# A minibinder against a Basidiomycota cytochrome b5 heme-binding domain protein

The binder covered a surface of helices and loops on a cytochrome b5 heme-binding domain-containing protein from Basidiomycota, where aromatic side chains lay among polar and charged ones. All structures and outcomes here were computed, so every effect on binding is a prediction rather than a measurement.

Target sequence: MQPPRDDLAPPKDDPYTLEDLRQFDGRDESKPIYVSVKGTVFDVTRKAEVYGLGRSYNVFAGKDPSKGMGMSSLKEEDALPDYSGLNEADRGVLDDWYNFFTLRYDIVGKVVDHPQVLAPLDEANVAASAKDKEKESAPPTSSA

Starting binder, 76 residues: SEEARKKIFNIKFLVEEVIDDVDEETRELKEALKEALEKAESEEEQIEAIRRFLEEIEKVGGGGDLSLFFRLFNRQ

The binder faced the target with helix 1, helix 4 and the loop after it. Each variant was compared with its parent, the best design at that point. Replacements always refer to binder residues.

## 1. L72A+R75M

L72A+R75M was predicted to reduce affinity for the target. In helix 4, Leu72 had rested on the target's Trp97, while Arg75, in the following loop, had lain against the target's Gly92 and Val93 and formed a salt bridge with Asp96. Neither new side chain made steady contact. Either loss could explain the decline, and the starting design remained the parent.

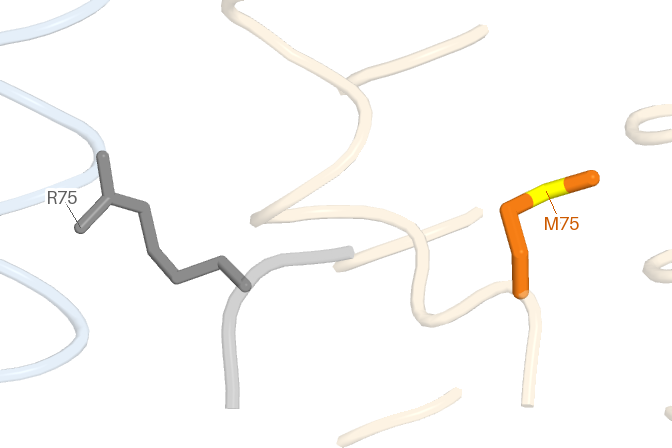
R75M, with the old binder laid onto the new pose, the old side chain gray and the new one orange; target residues, blue in these close-ups, are too distant to appear. Only one of the repeated predictions is pictured each time, with dashes for its possible hydrogen bonds; a bond that most other predictions lack is treated as absent in the text.

## 2. K6Y

The predicted effect of K6Y on binding was neutral. Tyrosine kept this helix 1 position against the target's Ser72 but could not reproduce lysine's salt bridge to Asp90. The binder's Arg75 switched from the target's Asp96 to Asp90, perhaps compensating in part. The replacement was not kept.

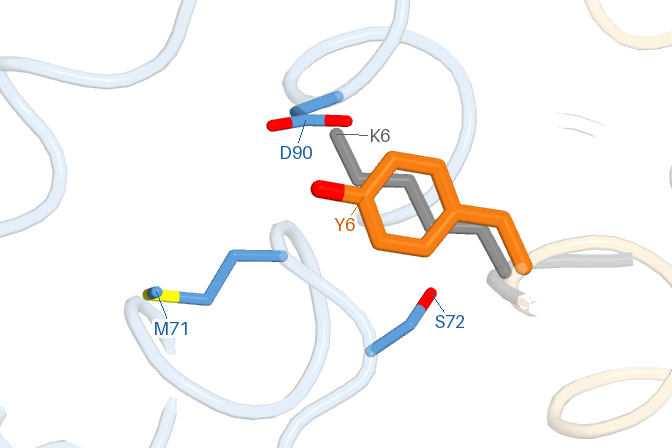
K6Y beside the target's Met71, Ser72 and Asp90.

## 3. K6R+L14F+L72Q

The K6R+L14F+L72Q variant was severely impaired in predicted binding and was dropped. It could not be placed reliably on the target, so its contacts were unknown. Arginine preserved the charge at position 6, whereas the other replacements added bulk or polarity where leucines had met the target's Trp97. Those two seemed likelier causes, though neither was tested alone.

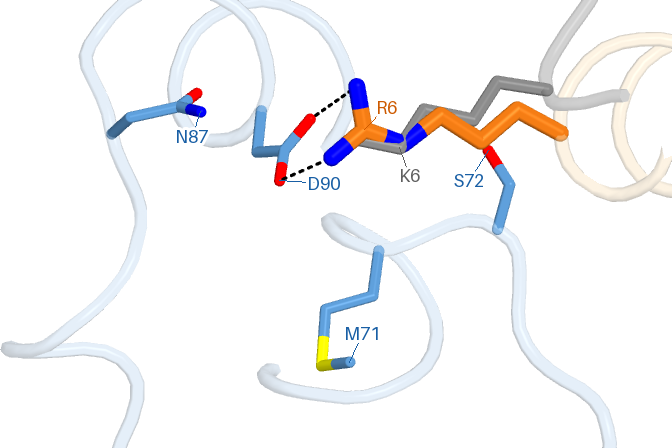
K6R near the target's Met71, Ser72, Asn87 and Asp90.

## 4. I19F+L68I

I19F+L68I was expected to preserve affinity, and the parent stayed. Position 19 in helix 1 had no lasting target contact with either side chain. In helix 4, Ile68 leaned on the target's Asp96 and Phe100 as leucine had, suggesting room for either of these equally sized aliphatic residues.

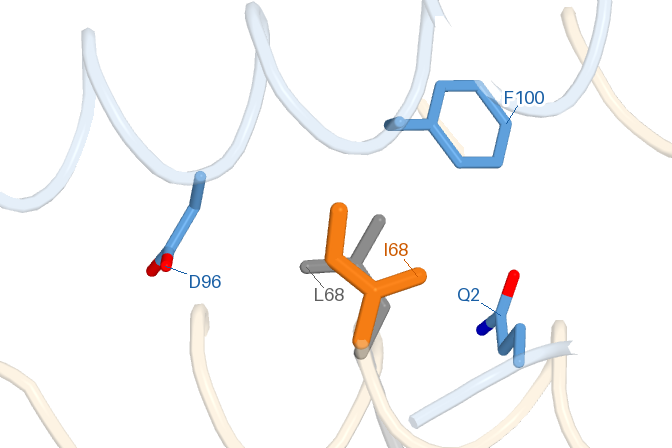
L68I with the target's Gln2, Asp96 and Phe100.

## 5. N10L

The computed effect of N10L on binding was strongly negative, and it was discarded. Asn10, in helix 1, had hydrogen-bonded to the target's Ser72. Leucine is similar in size but has no side-chain group to make that bond, so polarity probably mattered here. The variant's placement was too uncertain to confirm this.

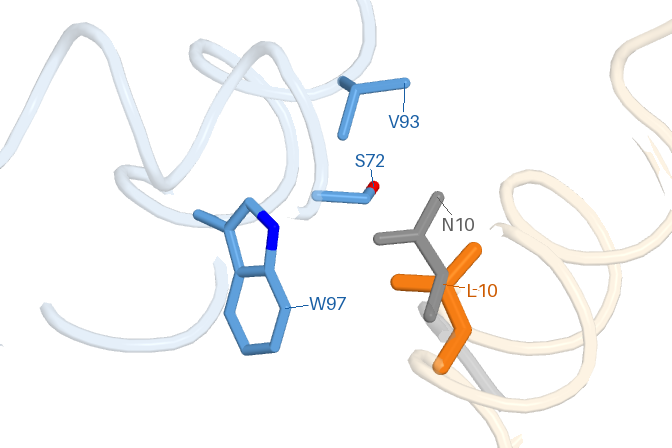
N10L among the target's Ser72, Val93 and Trp97.

## 6. E17Y+I19F

Predicted binding was much weaker for E17Y+I19F, which gave no dependable model of the complex and was rejected. Glu17, in helix 1, had hydrogen-bonded to the target's Tyr51, Tyr105 and Lys47 backbone while lying against Phe100. A bulky, uncharged ring would be unlikely to reproduce that network. Since I19F had been tolerated in variant 4, E17Y was the main suspect.

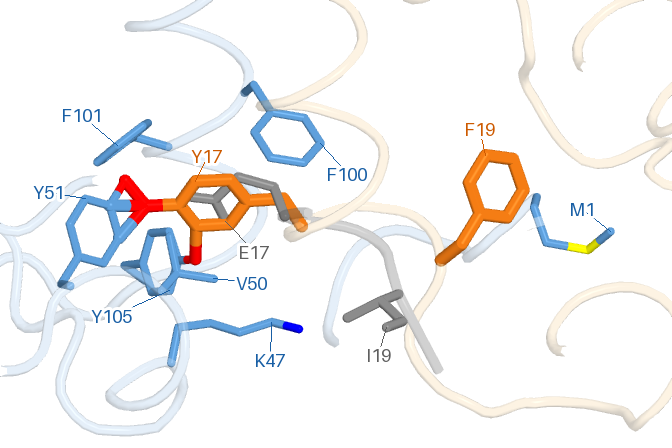
E17Y+I19F with target residues including Lys47, Tyr51, Phe100 and Tyr105.

## 7. R5L

R5L was predicted to leave affinity about where it was. Near the start of helix 1, Arg5 had hydrogen-bonded to the target's backbone at Met71 and Ser72, whereas leucine found no stable partner. Those bonds apparently added little, perhaps because water could take their place. The parent was retained.

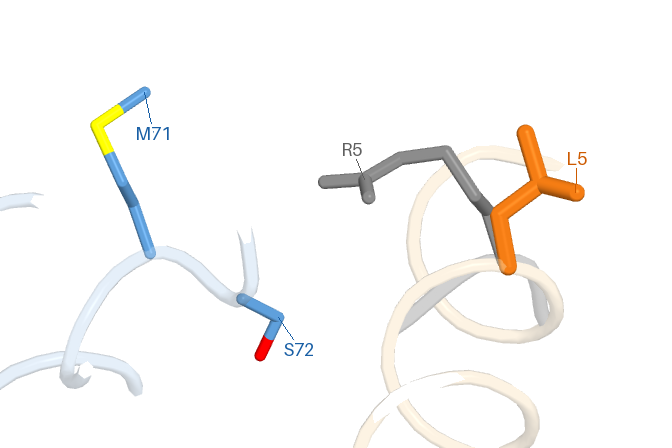
R5L next to the target's Met71 and Ser72.

## 8. K6Y+L68F

The modelled effect of K6Y+L68F on binding was sharply negative, with no trustworthy pose, and the pair was set aside. K6Y alone had been neutral, which pointed to L68F or the combination. The space against the target's Asp96 and Phe100 had accepted leucine and isoleucine but may have been too tight for an aromatic ring.

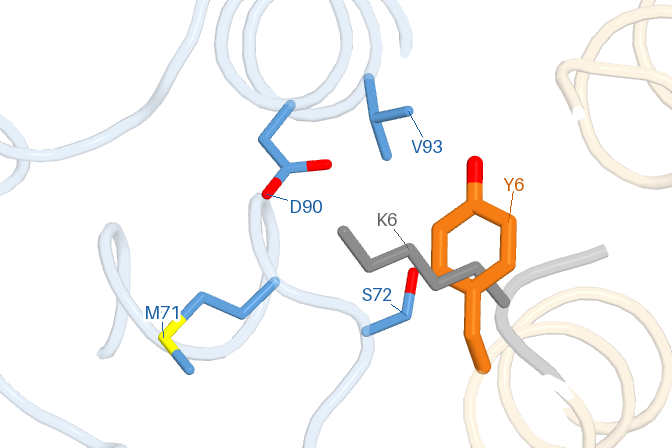
K6Y with the target's Met71, Ser72, Asp90 and Val93.

## 9. V18R+D65N+L72D

The V18R+D65N+L72D variant was heavily impaired in predicted binding and was not kept. In helix 1, Arg18 still touched the target's Phe100, as valine had, but brought a positive charge close to the target's Arg104. Asp72 gave up leucine's contact with the target's Trp97, while position 65 remained out of steady contact. Charge repulsion and lost hydrophobic packing could both have contributed.

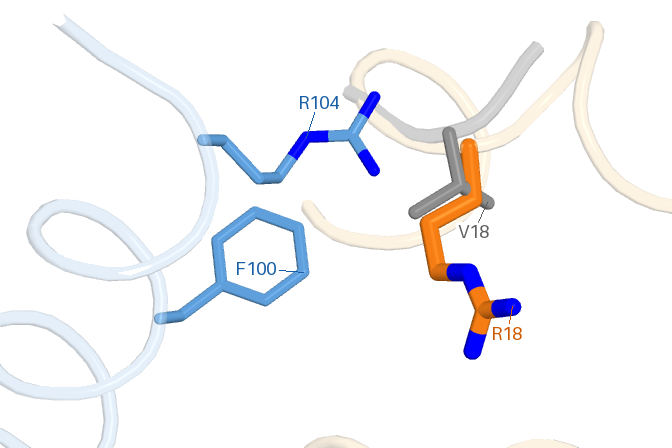
V18R beside the target's Phe100 and Arg104.

## 10. N10Y

N10Y was predicted to reduce affinity greatly, so the parent stood. The binding arrangement could not be modelled with confidence. Unlike leucine, tyrosine can form a side-chain hydrogen bond, but its hydroxyl lies much farther out than asparagine's amide and was probably poorly placed for the target's Ser72.

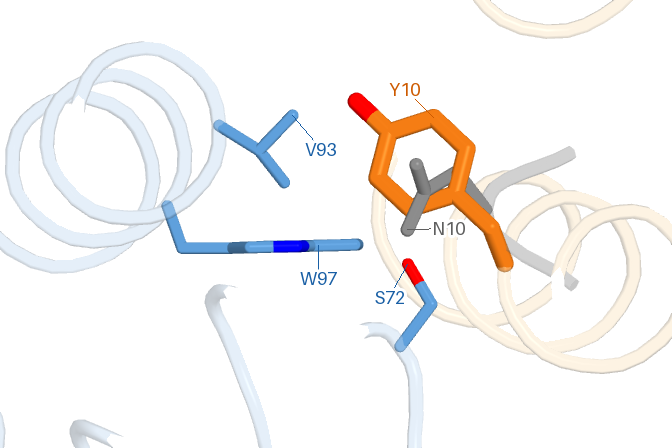
N10Y near the target's Ser72, Val93 and Trp97.

## 11. V18L

The predicted effect of V18L on binding was positive, and this variant became the parent. Both residues sat against the target's Phe100, so the contacts alone did not explain the gain. Leucine may have covered the ring more fully without the charge arginine had brought, and it also suits a helix better than valine does.

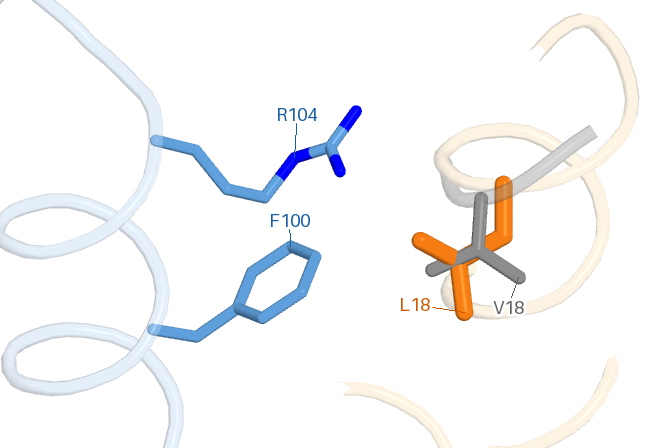
V18L with the target's Phe100 and Arg104.

## 12. N10Y

On the Leu18 parent, N10Y again left predicted binding severely impaired and was rejected. This time the model showed Tyr10 against the target's Val93 and Trp97, without the hydrogen bond to Ser72. Salt bridges from the binder's Asp21 to the target's Arg104 and from its Arg71 to the target's Asp96 also disappeared. Despite some new packing, the ring seemed to have shifted the interface unfavorably.

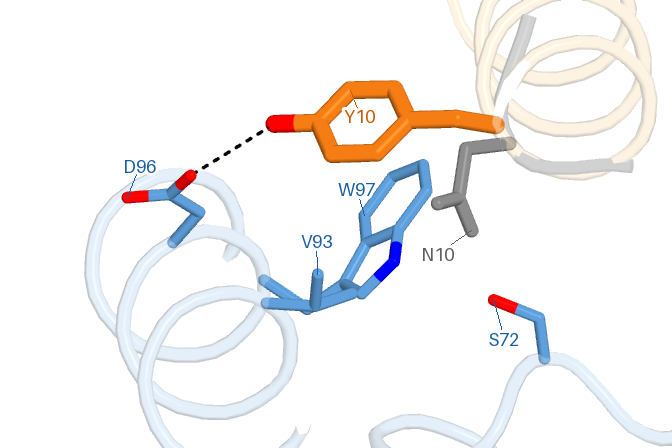
N10Y among the target's Ser72, Val93, Asp96 and Trp97.

## 13. E16D+G62A

E16D+G62A was predicted to enhance affinity, and both replacements were carried forward. In helix 1, the shorter Asp16 kept glutamate's packing on the target's Tyr57 and added a hydrogen bond to it. The binder's Asp21 also paired with the target's Lys47, and its Arg75 reached the target's Ala89. Ala62 made no steady target contact but might have stiffened its loop, so the credit could not be assigned to either replacement.

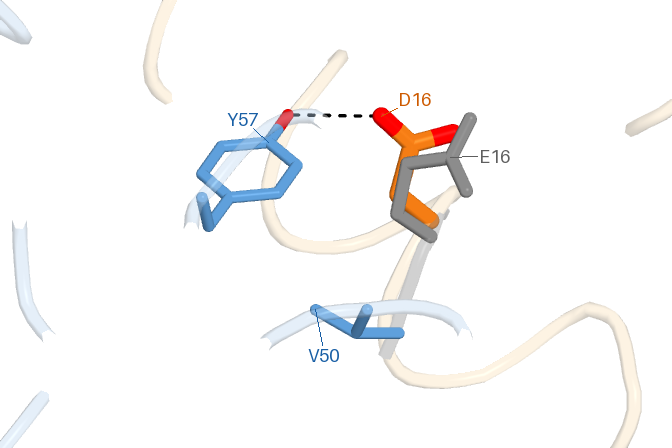
E16D next to the target's Val50 and Tyr57.

## 14. T26V+R71K

The computed effect of T26V+R71K on binding was negative, and neither was adopted. Position 26 in helix 2 stayed off the interface. In helix 4, Lys71 retained arginine's salt bridge to the target's Asp96, although the binder's Arg75 slipped away from the target's Ala89. These small differences offered no clear explanation.

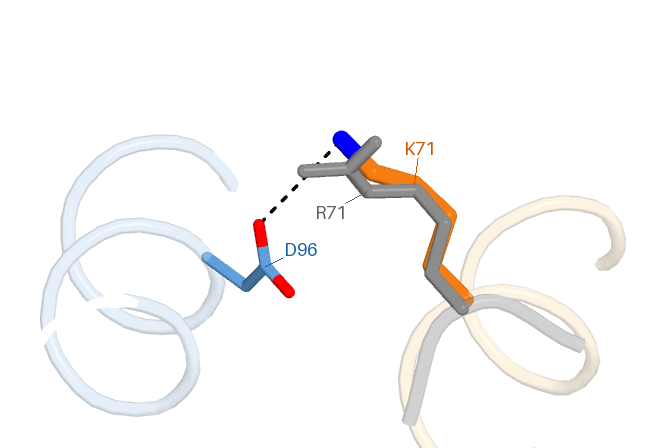
R71K with the target's Asp96.

## 15. K30M+E48S+F70K

Predicted binding was improved in the K30M+E48S+F70K variant, which became the parent. The positions lay in helices 2, 3 and 4, and none steadily touched the target before or after. The binder's Leu72 gained contact with the target's Asp96, while Arg75 lost the target's Ala89. The benefit was presumably indirect, perhaps through how the helices settled together, and could not be traced to one replacement.

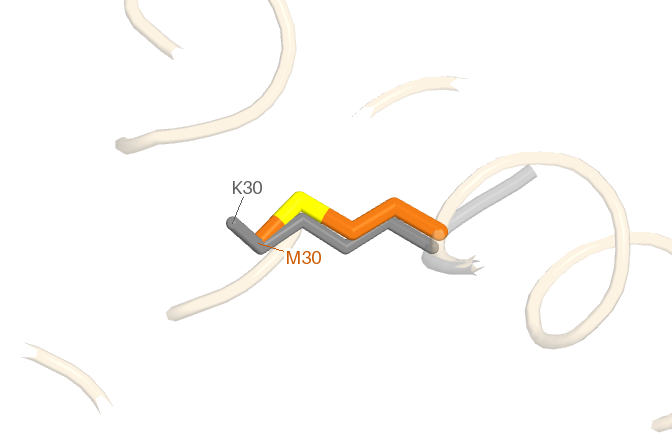
K30M, with no target residue near enough to be drawn.

## 16. K6E+F13L

K6E+F13L was expected to lower affinity and was not taken further. Glu6 put a negative charge by the target's Asp90, where lysine had formed a salt bridge. Midway along helix 1, Leu13 still met the target's Tyr57 and Trp97 but no longer reached Tyr51 and Phe60 as phenylalanine had, and the binder's Asp16 lost hold of Tyr57. Repulsion and an underfilled aromatic pocket were both plausible causes.

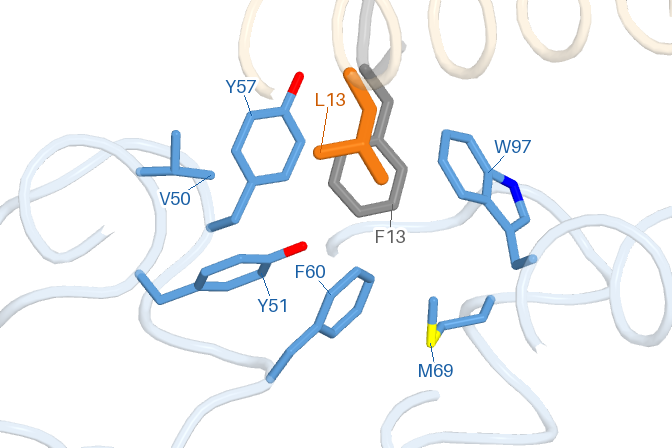
F13L amid target residues including Tyr51, Tyr57, Phe60 and Trp97.

## 17. D65I+L68P

The predicted effect of D65I+L68P on binding was negative, and the parent was kept. Ile65 exchanged a hydrogen bond to the target's Gln2 for simple packing. Pro68 only grazed the target's Asp96 and lost Phe100. Proline may also have distorted helix 4, since the binder's Leu72 left the target's Asp96 and Trp97 while its Phe69 moved onto them.

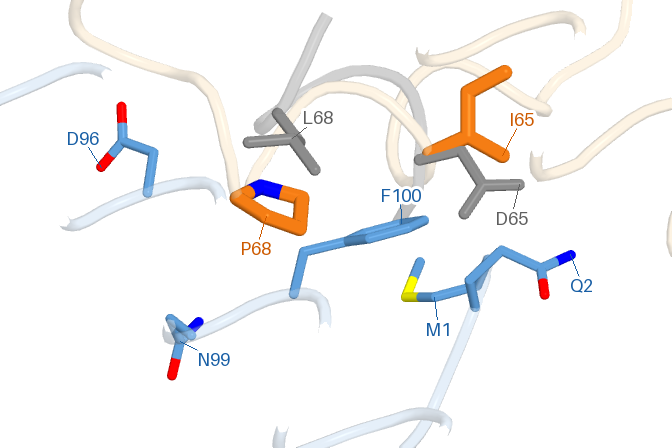
D65I+L68P with target residues including Gln2, Asp96 and Phe100.

## The best design

The best design carried E16D+V18L+K30M+E48S+G62A+F70K. Its interface was modelled with confidence, and it was predicted to bind far better than the starting design.

Final sequence: SEEARKKIFNIKFLVDELIDDVDEETRELMEALKEALEKAESEEEQISAIRRFLEEIEKVGAGGDLSLFKRLFNRQ

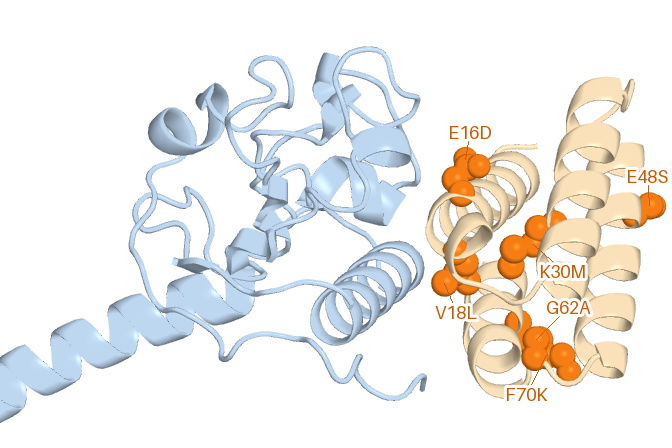
The final complex, with the target pale blue, the binder pale orange and side chains that differ from the start as orange spheres.

## What this target wanted from a binder

The predictions favored a hydrophobic face spread over the target's aromatic residues. The binder's Phe13 filled the space among the target's Tyr51, Tyr57, Phe60 and Trp97, while leucines at binder positions 14, 18, 68 and 72 covered the target's Trp97 and Phe100. Leucine outperformed valine at 18, and isoleucine was tolerated at 68.

Around that face, they favored well-fitted polar side chains: the binder's Asn10 for the target's Ser72, Asp16 for Tyr57, and Glu17 for Tyr51, Tyr105 and Arg104. Charges were complementary, with the binder's Asp21 facing the target's Arg46, Lys47 and Arg104, and its Arg71 and Arg75 facing Asp96. The binder's Arg5 and Lys6 could each be replaced at little predicted cost.

The clearest replacements to avoid were leucine and tyrosine at binder position 10. Evidence from combined replacements also argued, less firmly, against aromatic rings at 14, 17 and 68, a smaller residue at 13, small or polar residues at 72, proline in helix 4, and like charges beside the target's Asp90 or Arg104.